# Designing a minibinder against a Cytophagales PAS domain protein

An arginine stands on a loop at this site, with a cysteine close by and a run of hydrophobic side chains beyond. The target is a PAS domain S-box-containing protein from Cytophagales, and the binder was a 65-residue helical miniprotein. All structures and effects described here were computed, and none rests on a binding measurement.

Target sequence: MSKKNLDRMMCLDVFLMSLSLEERRALQAYIFSSTTSKHILECFDVASLSWQVRLDDNRDRQYLQKIALQMQWQNNLNEILQKPYEALVLTNAERVILWVNKGFETMTGYRTCEVLGKRPSFLQGKNTDPNTRLQFRQKLQEGKNFDLTIVNYRKNGEEYFCRVEIHPLTSPLGQISHYLALEQEI

Starting binder: SDNEKIRALFKRLISAIKNPPSEEELEELKDELFEAAENDKLTEAQRDFAEAMLVKVVLIMDMRQ

This is the structural model for those sequences.
């Protein structure tokens, strides 16, 4: 009966996590009605586009903060995200990509679906300095914040220099569970 | 049709919310969402939605570890 949670119904991200049974039933009827299904699906797509167009740097912060609540990271995510970045990459402890922001897609030319499940090292190539690769691995093992500049390659093959600032994210038990990378092209 | 496939996929996503999916079901959803996100015959909004859901499935799989 309360209307105060209207914001929880707006975004596609709310679809899986917070929809009420009544709202899920309405969405099912909206999406799967045979009589109006194509028109309704197109309206749903327009609403999705409107939501996507409103995404910005505040959206990155809001999205990561929702993940942080579930993961219970001990880090101050707000402080981390005050630092400059163009692209964001979230990985698990094995460096497998779980999420990237829009800026990463713009920077690299890869879509999110093309990079999920890969390790960021897939961006490296022939002119990536092996000594920088070694430094990267050593810094990861130290478990502290660090930054390095590395040569990466876009999907179209273009070489670029990327400053990567790595923030290990720790679970409540104090172990590194994830890494957040803040990236800038230089 | 491609629209029928995307409708079936969304129906499975809704069912997965109601009944917690097994690891096998999550893997199947992940593969189908990945396929939908790269399907040139879908609209950009449909691909973007599939991509957003793919991220959620990947995060759920990560949380289970």
């Amino acid at each position: 009966m309360s209307k105060k949670n209207l914001d929880r119904m707006m975004c596609l991200d709310v679809f899986l996590m917070s929809l009420s049974l009544e709202e899920r039933r309405a969405l099912q009827a909206y999406i799967f009605s045979s009589t109006t299904s194509k028109h309704i699906l197109e309206c749903f797509d327009v609403a999705s586009l409107s939501w996507q167009v409103r995404l910005d740097d505040n959206r990155d912060r809001q999205y990561l903060q929702k993940i942080a609540l579930q993961m219970q990271w001990q880090n101050n995510l707000n402080e981390i995200l005050q630092k400059p970045y163009e692209a964001l990459v979230l990985t698990n402890a094995e460096r497998v990509i779980l999420w990237v922001n829009k800026g990463f897609e713009t920077m690299t030319g890869y879509r999110t679906c093309e990079v999920l499940g890969k390790r960021p090292s897939f961006l490296q190539g022939k002119n990536t300095d092996p000594n920088t690769r070694l430094q990267f691995r050593q810094k990861l093992q130290e478990g502290k914040n660090f930054d390095l500049t590395i040569v990466n390659y876009r999907k179209n093959g273009e070489e670029y220099f990327c400053r990567v600032e790595i923030h290990p994210l720790t679970s409540p038990l104090g172990q590194i569970s994830h890494y957040l990378a803040l990236e800038q092209e230089i | 049709s491609d629209n029928e496939k995307i409708r079936a996929l969304f129906k499975r996503l809704i069912s997965a919310i109601k009944n917690p999916p097994s690891e096998e079901e999550l893997e199947e959803l992940k593969d189908e969402l990945f396929e939908a996100a790269e399907n040139d015959k879908l609209t950009e909004a449909q691909r973007d939605f599939a991509e957003a859901m793919l991220v959620k499935v990947v995060l759920i799989m990560d949380m289970r570890q």

At the start, the binder's third helix made most of the contacts. Its Asp48 and Glu51 formed salt bridges with target Arg111, while its Leu54, Val55, Val58 and Leu59 covered a surface that included target Leu98, Trp99 and Leu116. Each candidate was made by mutating the current lead, initially this design, and was compared with it.

## The Cys113 patch and the Lys66 edge

The first candidate combined Ala37 to His, Glu38 to Leu and Phe49 to Trp, and was predicted to bind far worse. No reliable pose emerged. Ala37 had lain against target Cys113, with its backbone hydrogen-bonded to target Arg111, whereas the other two residues only grazed the target. Histidine may have crowded that close approach, though its effect was not isolated.

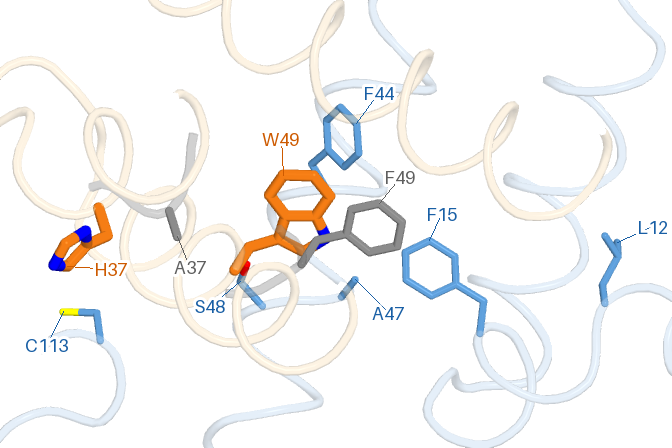
Phe49 to Trp and Ala37 to His near target Phe15, Phe44 and Cys113, with old side chains gray, new ones orange and target residues blue. In every panel, a dashed line is a polar contact in that particular model; the text counts only contacts that most of the models share.

Ile17 to Leu with Lys56 to Glu came out ahead in the prediction and became the current lead. The pose shifted, and position 17 lost its contact with target Phe15. Lys56 had rested against target Asp13; the glutamate instead formed a hydrogen bond with target Tyr63 and a salt bridge with target Lys66. That charge pairing was the likelier source of the gain.

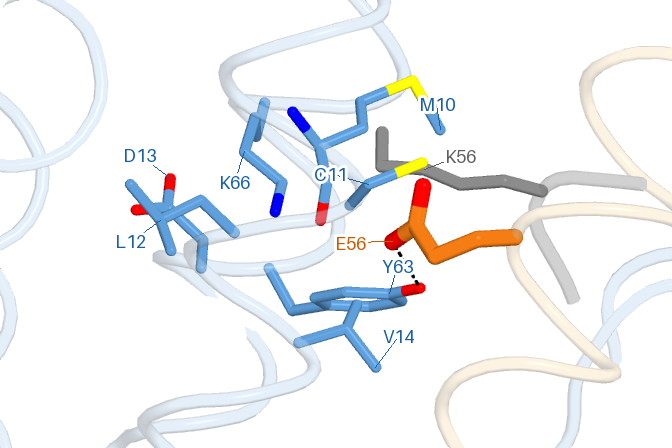
Lys56 to Glu, with target Asp13, Tyr63 and Lys66.

Pairing Ala37 to Ile with Glu56 to Arg was predicted to weaken binding severely, and the complex could not be modelled with confidence. Arginine replaced the partner of target Lys66 with a like charge, while isoleucine added branched bulk beside target Cys113. Either could have been responsible.

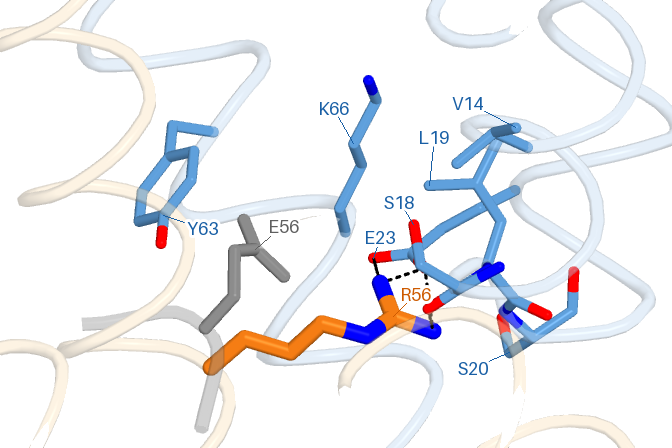
Glu56 to Arg, with target Glu23, Tyr63 and Lys66.

The next candidate carried Phe34 to His, Leu54 to Ala and Glu56 to Lys. It fell far behind in the prediction, again without a dependable pose. Phe34 had touched target Cys113, and Leu54 both Cys113 and Leu116. Trimming the leucine while giving up the salt bridge to target Lys66 may have cost too much at once.

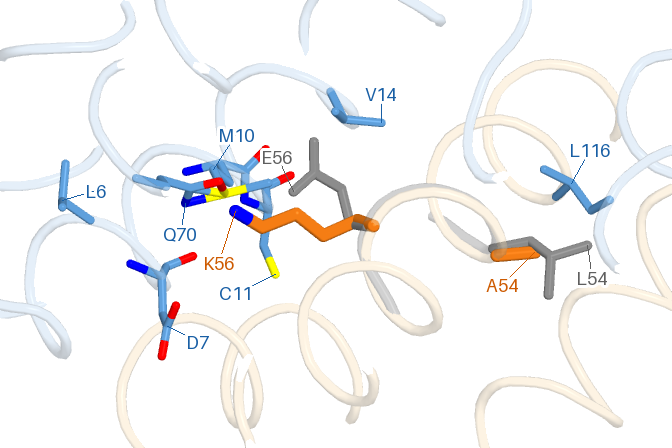
Glu56 to Lys and Leu54 to Ala, laid onto the earlier pose, with target Met10, Val14 and Leu116.

## The Leu98 surface

Ile14 to Tyr, Leu59 to Glu and Met63 to Leu together were predicted to bind far more weakly, leaving the binder's placement uncertain. Ile14 had no stable contact in the current lead, and Met63 lay against target Gln70 and Met71. The chief suspect was the carboxylate replacing Leu59, since target Ile67 and Leu98 offered it only hydrocarbon.

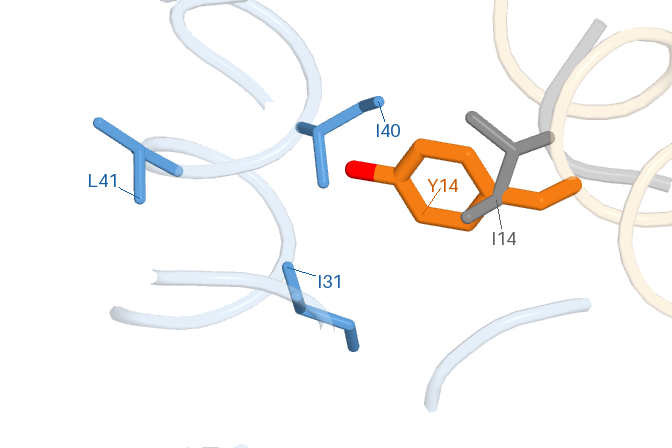
Ile14 to Tyr, laid onto the earlier pose, with target Ile31, Ile40 and Leu41.

## The first helix and target Phe15

On its own, Lys18 to Ala was predicted to strengthen binding, and it was carried forward. The lysine had made no lasting contact, but in a shifted pose the alanine sat against target Glu22 and Glu23. Binder Phe10 also reached target Tyr30, and binder Lys11 reached target Phe15 and Ser18. The smaller side chain may have let the helix settle closer.

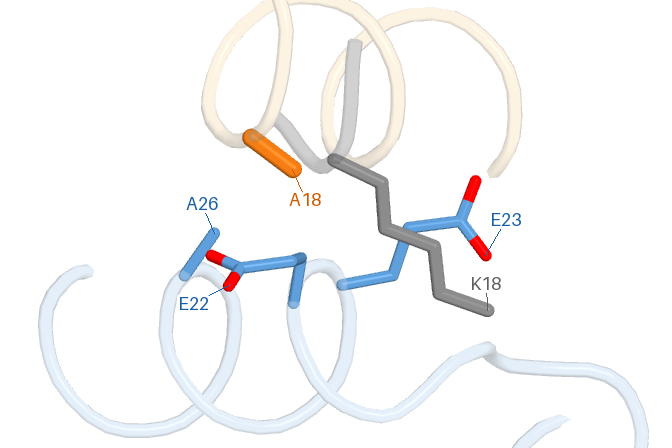
Lys18 to Ala, with the old binder laid onto the new pose, beside target Glu22, Glu23 and Ala26.

With Phe10 to Gln, the prediction was for weaker binding, so the current lead stood. The ring had nestled among target Phe15, Leu27, Tyr30, Ile40 and Phe44. Glutamine held none of these contacts and the binder docked differently, suggesting that this version of the interface relied on the aromatic packing.

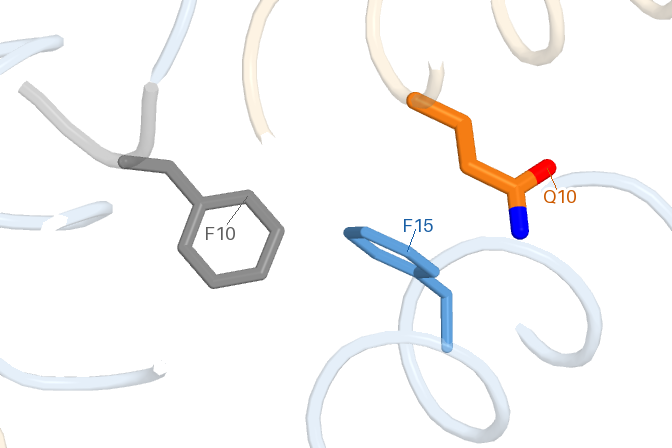
Phe10 to Gln, with the old binder laid onto the new pose, beside target Phe15.

A candidate with Arg7 to Met, Met53 to Pro and Val58 to Ala was predicted to bind much worse and yielded no trustworthy complex. Arg7 had formed a salt bridge with target Asp45 and a hydrogen bond to the target's Cys43 backbone, neither of which methionine could replace. Val58 had covered target Leu98. Met53 only brushed target Tyr30, but proline there could have distorted the third helix.

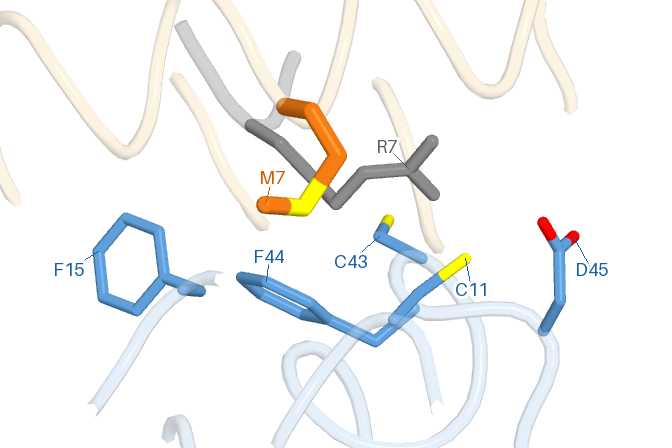
Arg7 to Met, laid onto the earlier pose, with target Cys43, Phe44 and Asp45.

## Polar contacts around Cys113, Gln70 and Arg111

Phe34 to His, Ala45 to Glu and Met63 to Arg came out ahead in the prediction, and all three were kept. His34 hydrogen-bonded to the backbone of target Cys113, where phenylalanine had only made nonpolar contact. Arg63 preserved the packing against target Gln70 and Met71 and added a hydrogen bond to Gln70. Position 45 lost its contact with target Glu42. The new hydrogen bonds plausibly helped, and His34 was evidently acceptable with Leu54 and Glu56 intact.

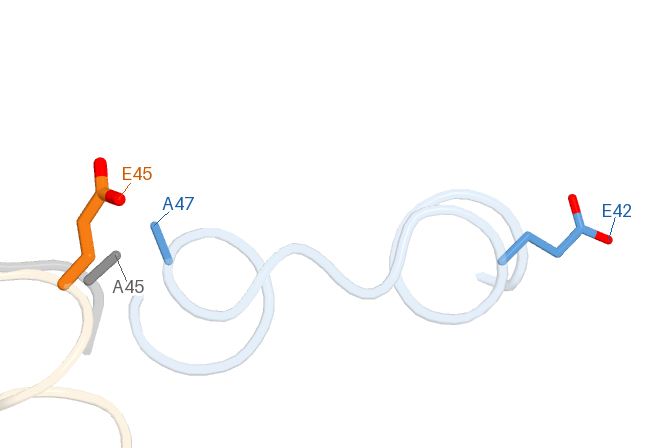
Ala45 to Glu, with target Glu42 and Ala47.

Next came Phe10 to Gln, Glu51 to Asp and Ala52 to Lys, a set predicted to bind more tightly and adopted as the current lead. Asp51 kept the salt bridge to target Arg111 and the hydrogen bond to the target's Cys113 backbone, but lost the one to Thr112. Position 52 had no steady partner before or after, and Gln10 retained only target Phe15.

As the pose shifted, binder Lys11 gained a hydrogen bond to the target's Ser18 backbone, binder Ile14 met target Phe15, and the backbone of binder Arg47 bonded to target Arg111. The shorter acid may have reseated the binder, which could explain why Gln10, unfavorable alone, was accommodated here.

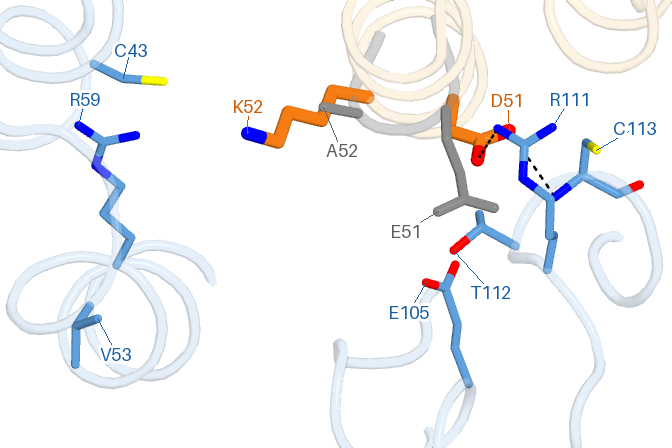
Glu51 to Asp and Ala52 to Lys, with target Glu105, Arg111, Thr112 and Cys113.

## The interface margins

Glu38 to Ala with Leu42 to Tyr left predicted binding about the same and was not retained. Despite a shift in pose, position 38 still only skimmed target Cys113, and loop position 42 found no regular partner with either side chain.

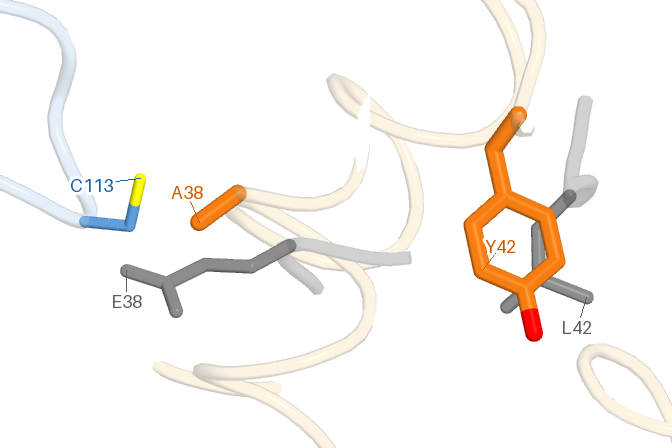
Glu38 to Ala and Leu42 to Tyr, with target Cys113.

Leu13 to Val likewise made little difference in the prediction, and the current lead stayed. Neither side chain engaged the target consistently, so there was probably little to lose.

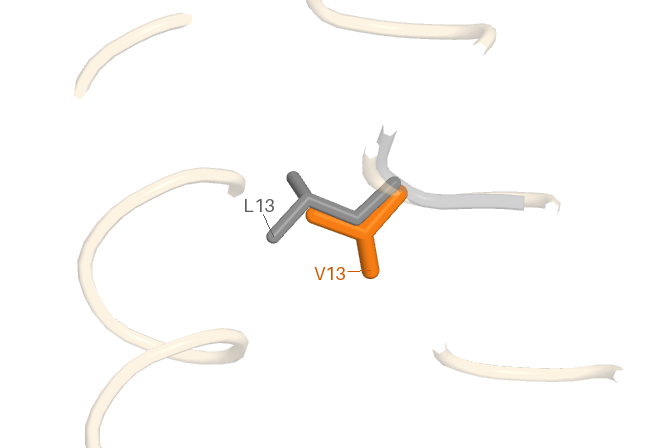
Leu13 to Val, with no target residue close enough to be drawn.

## The Ser18 and Glu23 patch

Combining Gln10 to Phe, Lys11 to Ala and His34 to Phe was predicted to weaken binding. Phe10 contacted target Leu12 and Leu27 rather than Phe15, and Phe34 could not keep the hydrogen bond to target Cys113. Ala11 lost everything the lysine had supplied: packing against target Phe15 and Leu19, the hydrogen bond to Ser18 and a salt bridge with Glu23. The restored rings apparently did not offset those losses.

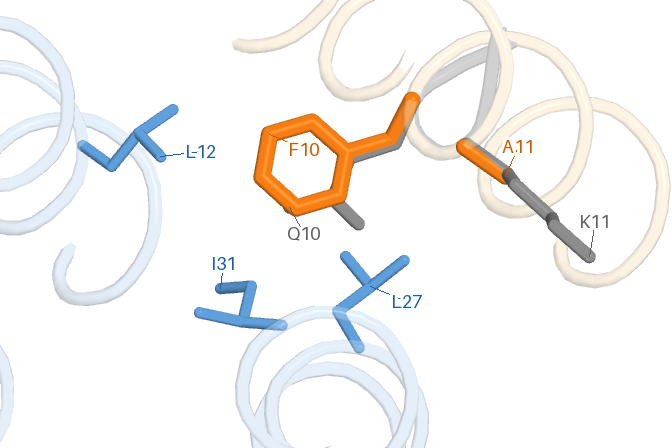
Gln10 to Phe and Lys11 to Ala, with the old binder laid onto the new pose, near target Leu12, Leu27 and Ile31.

Ala18 to Gln with Glu25 to Gln also came out behind in the prediction. Position 25 stayed out of steady contact. Position 18 traded light contact with target Glu22, Glu23 and Ala26 for a glancing one with target Ile40. The shifted binder lost its hydrogen bonds from Lys11 to target Ser18 and from Ser15 to target Glu23, again suggesting that a long side chain at 18 displaced the helix.

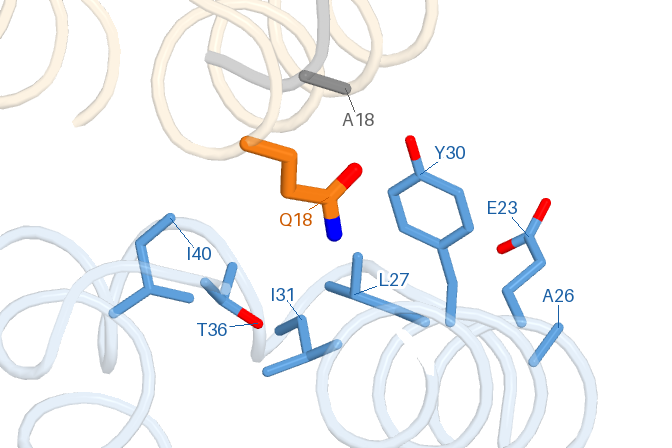
Ala18 to Gln, with target Glu23, Ala26 and Ile40.

Tested alone, Lys11 to Ala was predicted to bind far more weakly. The lysine's contacts vanished, binder Ile14 left target Glu23 and Leu27, and binder Ser15 lost its hydrogen bond. New contacts from binder Ala18 and Pro20 to target Arg8 and Lys4 did not compensate. Lys11 thus appeared to hold the first helix in register.

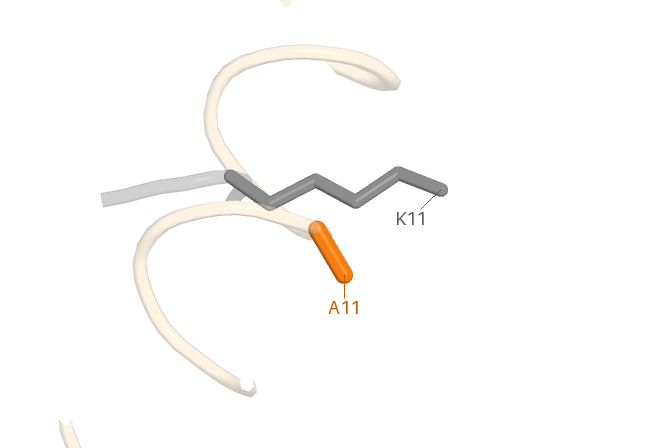
Lys11 to Ala, with the old binder laid onto the new pose and no target residue close enough to be drawn.

## What the target wants

The best design overall was the candidate that introduced Gln10, Asp51 and Lys52, retaining Leu17, Ala18, His34, Glu45, Glu56 and Arg63. It had a confidently modelled interface and was predicted to bind far better than the start.

Final binder: SDNEKIRALQKRLISALANPPSEEELEELKDELHEAAENDKLTEEQRDFADKMLVEVVLIMDRRQ

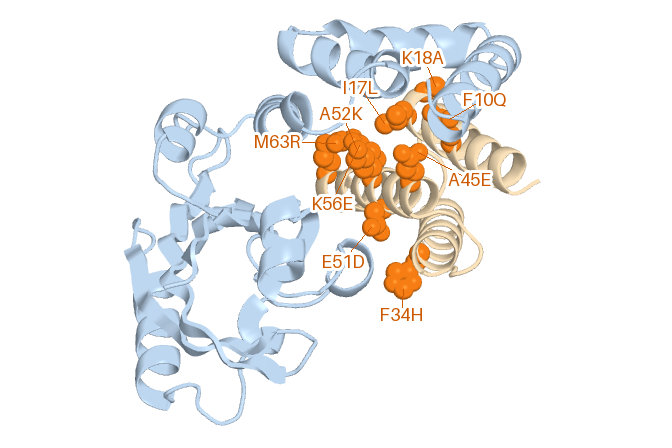
The final complex, with the target pale blue, the binder pale orange and side chains that differ from the start as orange spheres.

The predictions favored a hydrophobic stripe at binder positions 54, 55, 58 and 59, covering target Ile67, Leu98, Trp99 and Leu116. Around it, the best model placed acids at 48 and 51 against target Arg111, and another at 56 against target Tyr63 and Lys66. Binder His34, Asp62 and Arg63 hydrogen-bonded to target Cys113, His178 and Gln70, respectively.

The clearest single-mutation evidence came from the first helix, where the predictions favored lysine at 11, reaching target Ser18 and Glu23, and a small residue at 18. Position 10 depended on context, while 13, 38 and 42 tolerated the changes tried. The predictions argued against removing Lys11 and, less firmly because the mutations came in groups, against bulk at 37, a positive charge at 56, proline in the third helix, and shrinking or charging the hydrophobic stripe.